# A nanobody against a Rhodococcus DUF3263 protein

The starting design is a nanobody that meets its target, a DUF3263 domain-containing protein from Rhodococcus, with all three CDR loops. Every structure and outcome here comes from computation, not measurement.

Target sequence: MIDITTAIVHFAQKWRHWGGGSDADIFVEFGLTPVQYFRRLEQILVNKHCLHSLGITPTVSAQLQLICQARLACHSTENALAHDDTRLSTR

Starting nanobody: QVQLQESGGGLVQAGGSLRLSCTASGRINNSYIIGWFRQAPGKDREFVAAISLLLGSTDNAGSVKGRFTISRDNAKNTVYLQMNSLKPEDTAVYYCAAVRIGGGLPIEDYAYWGQGTQVTVSS

Co-folded model of the target and the binder:
């Protein structure tokens, strides 16, 4: 039985080249929203002990951090006010 | 909104090469996957190749593997499909399409589509 931290990182590595996995696949695999999943992944990626024990290279860690940033930017929950969608594509 | 425009189609003899371009307008950034699809007369639209703009990763359909190469121009918001060793069965209208990362990869998840460019391969 693998723990949830290992499973989260393994899934992200599997889908690293395609944006870290679809929203649907994340829900099926973990029961998490994309925001919950990528925030948890982000927390794991700042923990050097976790990265070392999982064998995550600095290059892969940097790629996964870029993925987290891109995925979380699509669905910001940091703003407690009404969601400001004026940055919604001007297109 | 993202608008996509294909160019570079035409008539070519079997064994020849063409390079298609897909130029994006609007706010297409590194959070998109760009795919090429094609539709032959009387057939459904089918996947040809895709590139993830975030890390530059690519994938090709088995029927075109080794013959077609998808790539991007970082400076120009342009994705290319280099088609080599063309066969008559490659004759189709070629479409570029875009989906934001987090969507699936099946054709039905692509949100933005170009108008298409005709490729005709004569024997």
């Amino acid at each position: 039985m693998i723990d949830i931290t290992t499973a989260i990182v393994h899934f992200a590595q599997k889908w690293r080249h395609w944006g870290g996995g679809s929203d649907a696949d994340i829900f099926v695999e973990f029961g998490l929203t994309p925001v919950q999943y990528f925030r948890r992944l982000e927390q794991i990626l700042v923990n050097k002990h976790c990265l070392h024990s999982l064998g995550i290279t600095p290059t892969v860690s940097a790629q996964l951090q870029l993925i987290c940033q891109a995925r979380l930017a699509c669905h910001s929950t940091e703003n407690a006010l009404a969601h400001d969608d004026t940055r919604l594509s001007t297109r | 909104q993202v608008q996509l425009q294909e160019s570079g189609g035409g008539l070519v003899q079997a064994g020849g090469s063409l390079r298609l371009s897909c130029t994006a307008s609007g706010r297409i950034n590194n959070s998109y996957i760009i795919g090429w699809f094609r539709q032959a007369p009387g057939k459904d639209r089918e996947f040809v190749a895709a590139i993830s703009l975030l890390l530059g990763s690519t994938d090709n359909a088995g029927s075109v593997k080794g013959r077609f190469t998808i790539s991007r121009d970082n400076a120009k918001n342009t994705v290319y499909l280099q088609m080599n060793s063309l066969k008559p069965e490659d004759t189709a209208v070629y479409y570029c399409a875009a989906v934001r990362i987090g969507g699936g990869l099946p054709i039905e998840d692509y949100a933005y589509w170009g108008q298409g460019t005709q490729v005709t391969v004569s024997s």

Numbering is sequential along each chain, without an antibody scheme. The nanobody's Ile33 (CDR1), Ala50, Ser52 and Asp59 (CDR2), and Leu105 (CDR3) gather around Trp18 in a target loop. Its Ser52 and Ser57 hydrogen-bond to the neighboring His17, while Leu54, Leu55, Arg100 and Ile101 reach the target's helical stretch from Gln63 to Cys74.

This design is the first running best. Below, replaced residues are always the nanobody's, and the partners they touch are the target's.

## The loops around target Trp18

Q: Ala50 rests on Trp18, Arg100 lies against Cys74, and Gly102 makes a backbone-to-backbone hydrogen bond with Asp23. What follows from Ala50 to Gly, Arg100 to Trp and Gly102 to Asn?

A: The predicted loss is large, and no reliable pose emerges. With three contact positions altered together, none can be singled out.

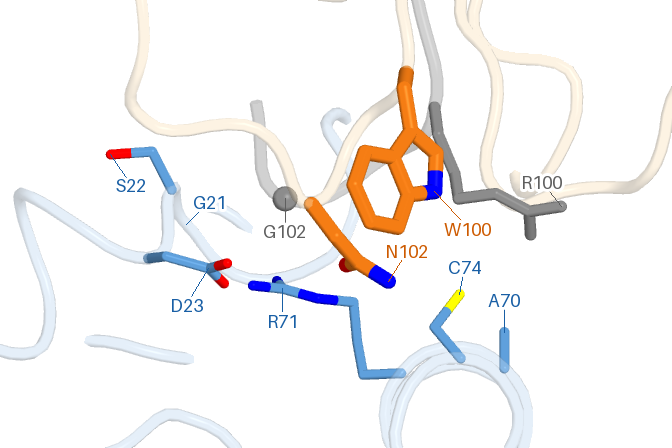
Gly102 to Asn and Arg100 to Trp, overlaid on the earlier pose near Asp23 and Cys74, with old side chains gray, new ones orange and target residues blue. These views use one predicted model apiece and draw its polar contacts as dashes; the text follows the consensus of the predictions, so the two can differ.

Q: What about Ala50 to Pro alone, at that same Trp18 contact?

A: It ranks worse. Proline still touches Trp18, but its ring restricts the backbone and removes an amide hydrogen, which may suit this strand poorly.

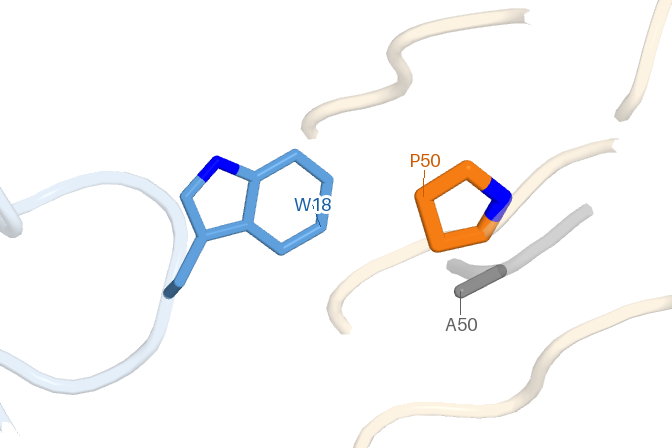
Ala50 to Pro beside target Trp18.

Q: Ser31 grazes Ala70, Ile51 grazes Trp18, and Leu55 sits against Arg16 and Gln63. How do Ser31 to Thr, Ile51 to Arg and Leu55 to Ile fare?

A: Predicted affinity decreases. Thr31 has no lasting contact, Arg51 only brushes Trp18, and Ile55 shifts to His17. Arg100 also loses Cys74, so a subtly altered fit may be responsible.

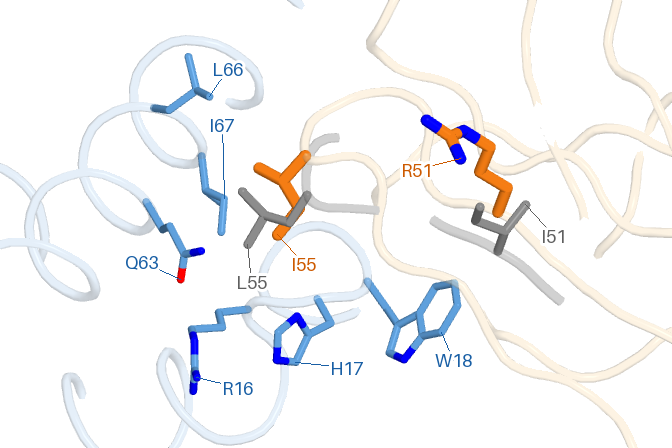
Leu55 to Ile and Ile51 to Arg, with target Arg16, His17, Trp18 and Gln63.

Q: Gly26 has no regular partner, Ile33 and Ser52 touch Trp18, and Ser52 also bonds to the His17 backbone. What comes of Gly26 to Leu, Ile33 to Arg and Ser52 to Glu?

A: A predicted gain makes this the running best. Arg33 lies against Trp18 and hydrogen-bonds to its backbone, Glu52 touches Trp18 but gives up the His17 bond, and Leu26 finds no steady partner. The new bond may help, though it is not isolated.

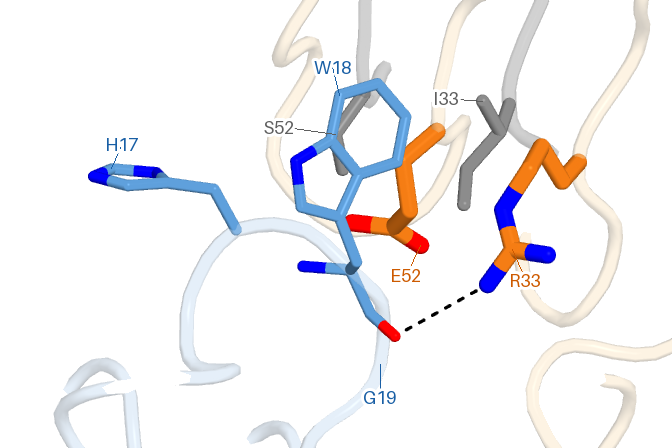
Ser52 to Glu and Ile33 to Arg beside target His17, Trp18 and Gly19.

Q: Ala50 still meets Trp18. What does Ala50 to Trp do?

A: The predicted effect is strongly negative, with no dependable pose. An indole probably cannot fit where a methyl group sits. Along with the proline result, this suggests alanine closely suits the site.

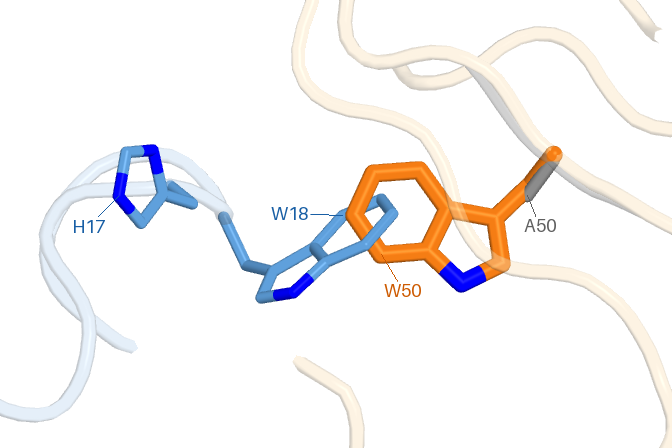
Ala50 to Trp, overlaid on the earlier pose near target His17 and Trp18.

Q: Glu52 touches Trp18. What happens with Glu52 to Ser, which restores the original residue?

A: The variant ranks worse. Serine touches Trp18 without regaining its His17 bond, and Leu55 loses Arg16. Glutamate seems preferable in this setting, perhaps because it balances the charge of the nanobody's Arg33.

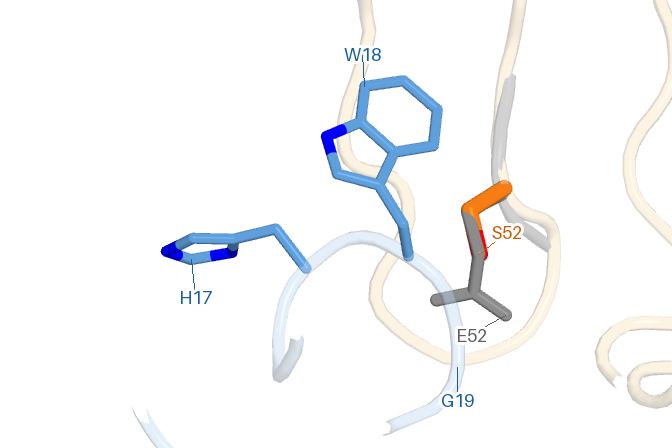
Glu52 to Ser beside target His17, Trp18 and Gly19.

## CDR2, CDR3 and the target helix

Q: Leu54 lies on Ile67 and Ala70. How does Leu54 to Arg compare?

A: Predicted affinity decreases sharply. The nanobody adopts a different pose, in which Arg54 has no stable contact. This nonpolar patch probably suits leucine's shape and offers nothing to compensate for burying a charge.

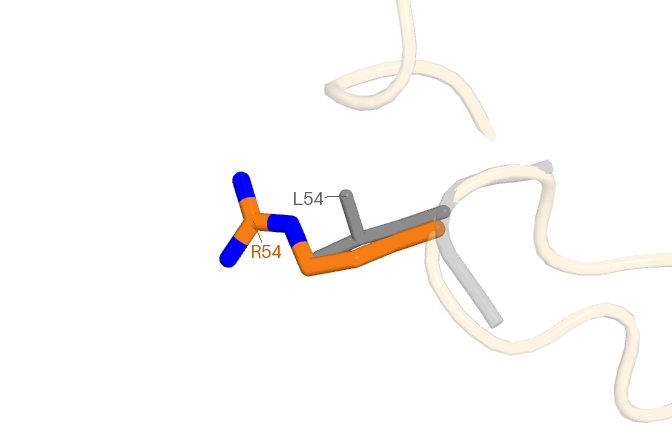
Leu54 to Arg with the two nanobodies superimposed and no target residue near enough to draw.

Q: Ile51 has no steady contact, Ile101 rests on Ala70 and Arg71, and Gly102 bonds to the Asp23 backbone. What about Ile51 to Val, Ile101 to Glu and Gly102 to Trp?

A: This ranks far worse and yields no trustworthy pose. Charge at a packing position or bulk in place of glycine could each disturb CDR3.

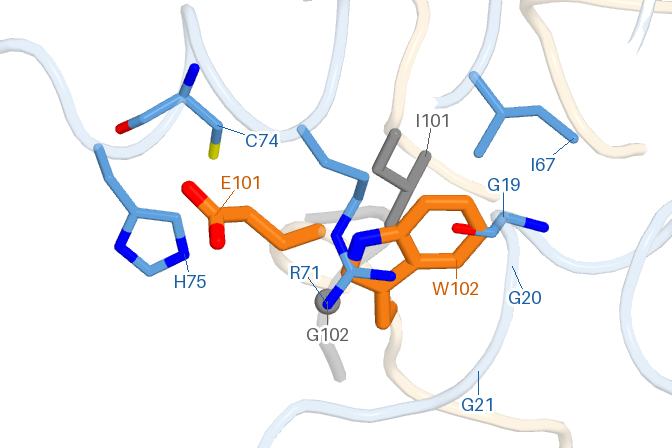
Gly102 to Trp and Ile101 to Glu, overlaid on the earlier pose near target Gly19, Ile67 and Arg71.

Q: Ile51 lacks a partner, Leu54 covers Ile67 and Ala70, and Leu55 meets Arg16 and Gln63. What follows from Ile51 to Pro, Leu54 to Phe and Leu55 to Val?

A: The result is a large predicted loss, without a settled pose. All three remain nonpolar, which suggests that side-chain shape or backbone geometry matters too.

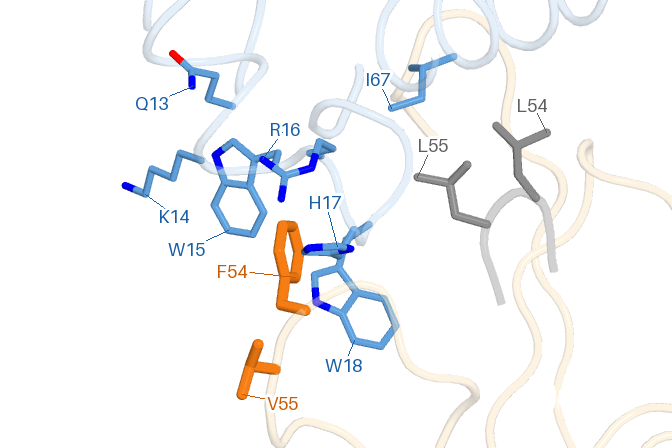
Leu54 to Phe and Leu55 to Val, overlaid on the earlier pose near target Arg16, His17 and Ile67.

Q: Leu54 touches Ile67 and Ala70, Asp59 touches Trp18, and Arg100 touches Cys74. How do Leu54 to Phe, Asp59 to Leu and Arg100 to Lys do?

A: The predicted effect is heavily negative, and the pose is uncertain. Phe54 is shared with the previous variant, making it a suspect, but it is never tested alone.

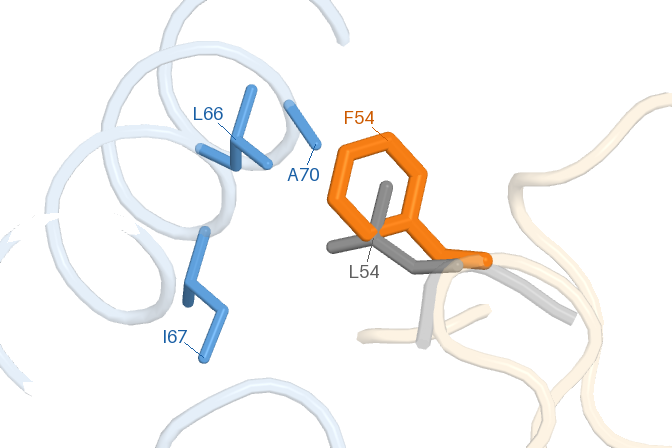
Leu54 to Phe beside target Leu66, Ile67 and Ala70.

## The target loop from Arg16 to Ser22

Q: Arg33 and Glu52 touch Trp18, Arg33 also bonds to its backbone, and Gly103 brushes Ser22. What comes of Arg33 to Ile, Glu52 to Ser and Gly103 to Arg?

A: Predicted affinity increases, and this becomes the running best, with Leu26 retained. Ile33 and Ser52 both contact Trp18, while Arg103 forms a salt bridge with Glu78. That charge pair is a plausible but unisolated source of the gain. Serine's earlier cost came alongside Arg33, so the preference at 52 may depend on its neighbor.

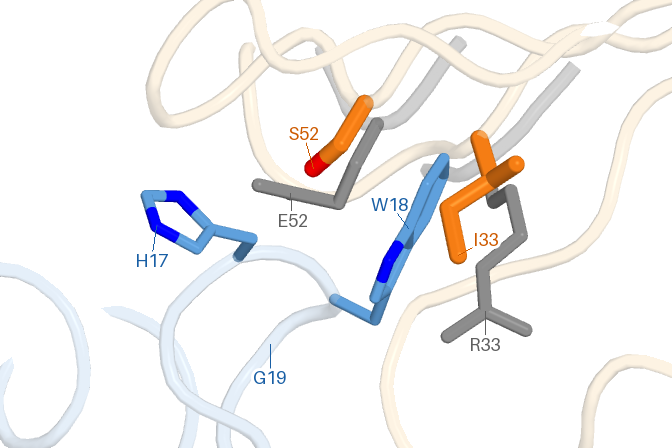
Glu52 to Ser and Arg33 to Ile beside target His17, Trp18 and Gly19.

Q: Ser31 skims Ala70 and Cys74, Ile33 rests on Trp18, and Leu55 meets Gln63. What about Ser31 to Met, Ile33 to Tyr and Leu55 to Trp?

A: The variant ranks far worse, and no convincing pose is found. Every replacement adds bulk, so crowding is a reasonable guess.

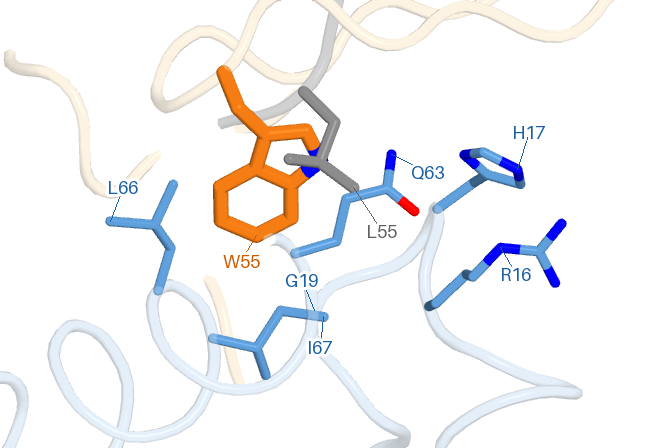
Leu55 to Trp near target Arg16, His17, Gln63 and Ile67.

Q: With Ser31 and Leu55 placed as before and Gly104 grazing Ser22, what do Ser31 to Met, Leu55 to Ser and Gly104 to Ser bring?

A: They bring a large predicted loss and no reliable pose. Position 55 may need leucine's fit, but Met31 appears in both of these variants, and Ser104 could constrain CDR3.

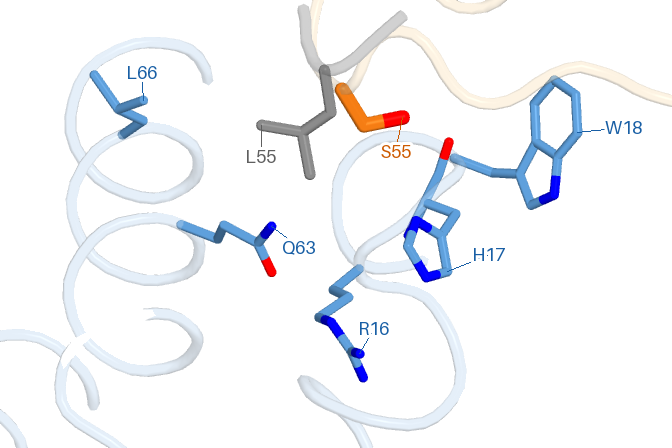
Leu55 to Ser, overlaid on the earlier pose near target Arg16, His17 and Gln63.

## The rim and center of the contact surface

Q: Pro106, in CDR3, makes no consistent target contact. What does Pro106 to Leu do?

A: The predicted effect is positive, and the variant becomes the running best. Leu106 has no steady partner either, so contacts do not explain the gain. Removing proline's constraint may let the loop settle more favorably.

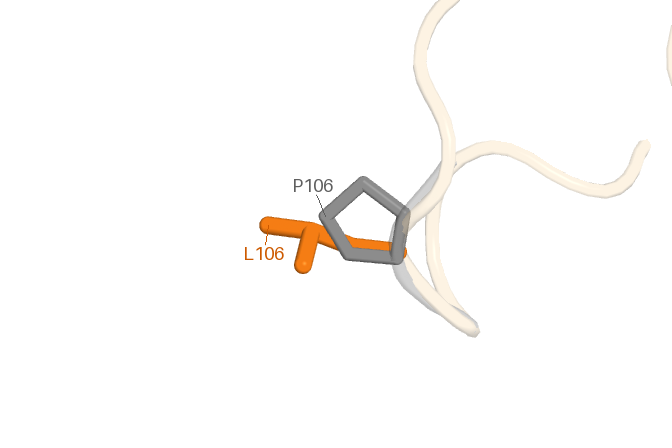
Pro106 to Leu, with no target residue near enough to draw.

Q: Gly102 still bonds to Asp23, backbone to backbone. How does Gly102 to Asp fare?

A: It ranks worse. The bond survives, but the new carboxylate sits near that of Asp23, and repulsion is a likely cost. Ser57 also loses its bond to the His17 backbone, and Arg100 leaves Cys74. The earlier Asn and Trp variants, though not isolated, are consistent with a preference for glycine.

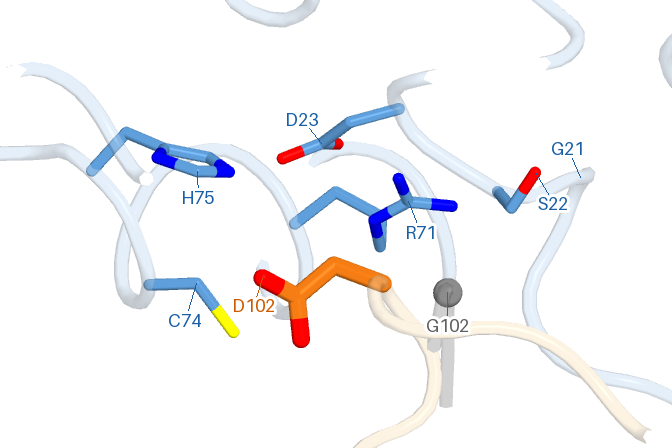
Gly102 to Asp near target Ser22, Asp23, Arg71 and Cys74.

Q: Thr58 makes only glancing contact with Trp18. What about Thr58 to Phe?

A: Predicted affinity is essentially unchanged, and the running best keeps Thr58. Phenylalanine also just brushes Trp18, so the side chain probably points away from the interface.

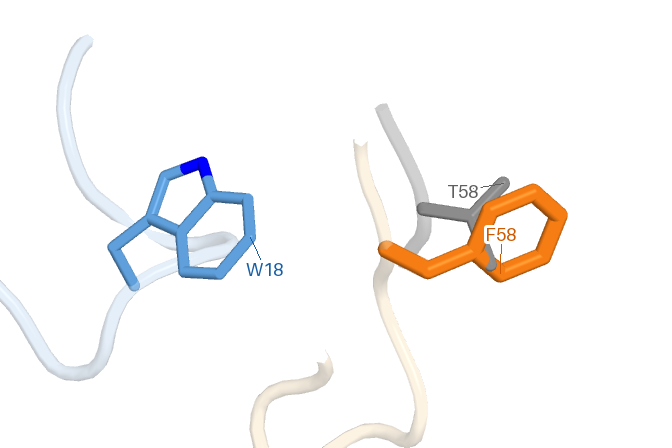
Thr58 to Phe near target Trp18.

Q: Ile33 rests on Trp18, Leu54 covers Leu66, Ile67 and Ala70, and Leu55 meets Gln63. What follows from Ile33 to Leu, Leu54 to Ile and Leu55 to Asn?

A: Predicted affinity decreases steeply. The pose changes, putting Leu33 against Phe27 and Leu32 and leaving Ile54 and Asn55 without stable contacts. Either altered branching or the polar asparagine could upset the original fit.

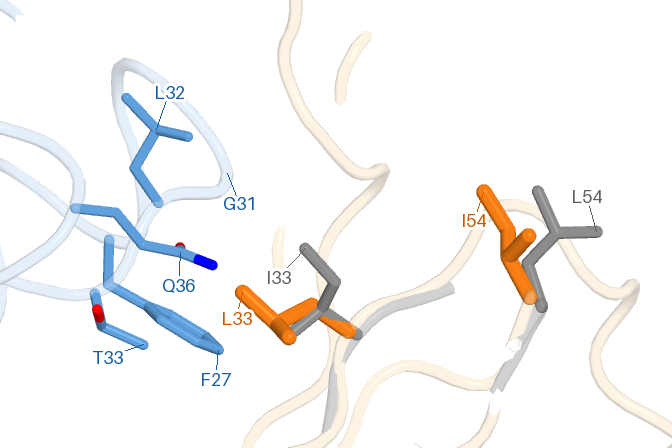
Ile33 to Leu and Leu54 to Ile, with the nanobodies superimposed near target Phe27 and Leu32.

## What this target wants

The overall best carries Gly26 to Leu, Gly103 to Arg and Pro106 to Leu. It ranks far better than the start, with a confidently predicted interface.

Final nanobody: QVQLQESGGGLVQAGGSLRLSCTASLRINNSYIIGWFRQAPGKDREFVAAISLLLGSTDNAGSVKGRFTISRDNAKNTVYLQMNSLKPEDTAVYYCAAVRIGRGLLIEDYAYWGQGTQVTVSS

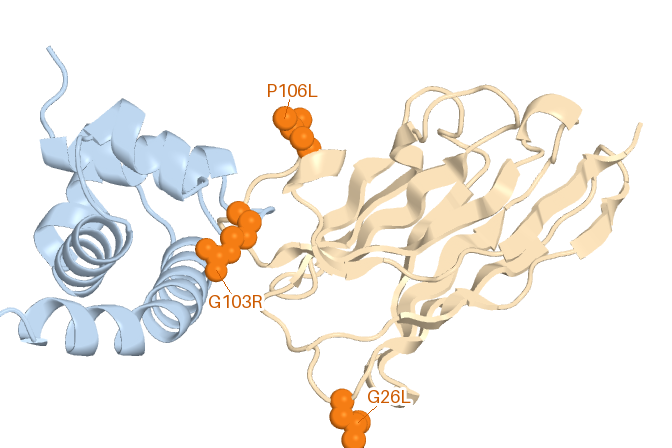
The final complex, with the target pale blue, the nanobody pale orange and side chains that differ from the start as orange spheres.

The predictions favor a close fit around target Trp18, with a small Ala50 joined by the nanobody's Ile33, Ser52, Asp59 and Leu105, which also reaches target Trp15. The nanobody's Ser57 supplies hydrogen bonds to target His17.

Along the target helix, they favor keeping Leu54 on the nonpolar Leu66, Ile67 and Ala70 patch, Leu55 against Gln63, Ile101 against Arg71 and Arg100 against Cys74. The evidence for the last three comes only from combined replacements.

In CDR3, they favor glycine at 102 for the backbone bond to target Asp23, and leucine over proline at 106. A positive charge at 103 also appears useful: Arg103 pairs with target Asp23 in the final model, having earlier reached Glu78. The contribution of the nanobody's Leu26 remains unresolved.

The predictions weigh against bulk or proline at 50, arginine at 54 and a negative charge at 102, and they suggest caution with any change to the two CDR2 leucines.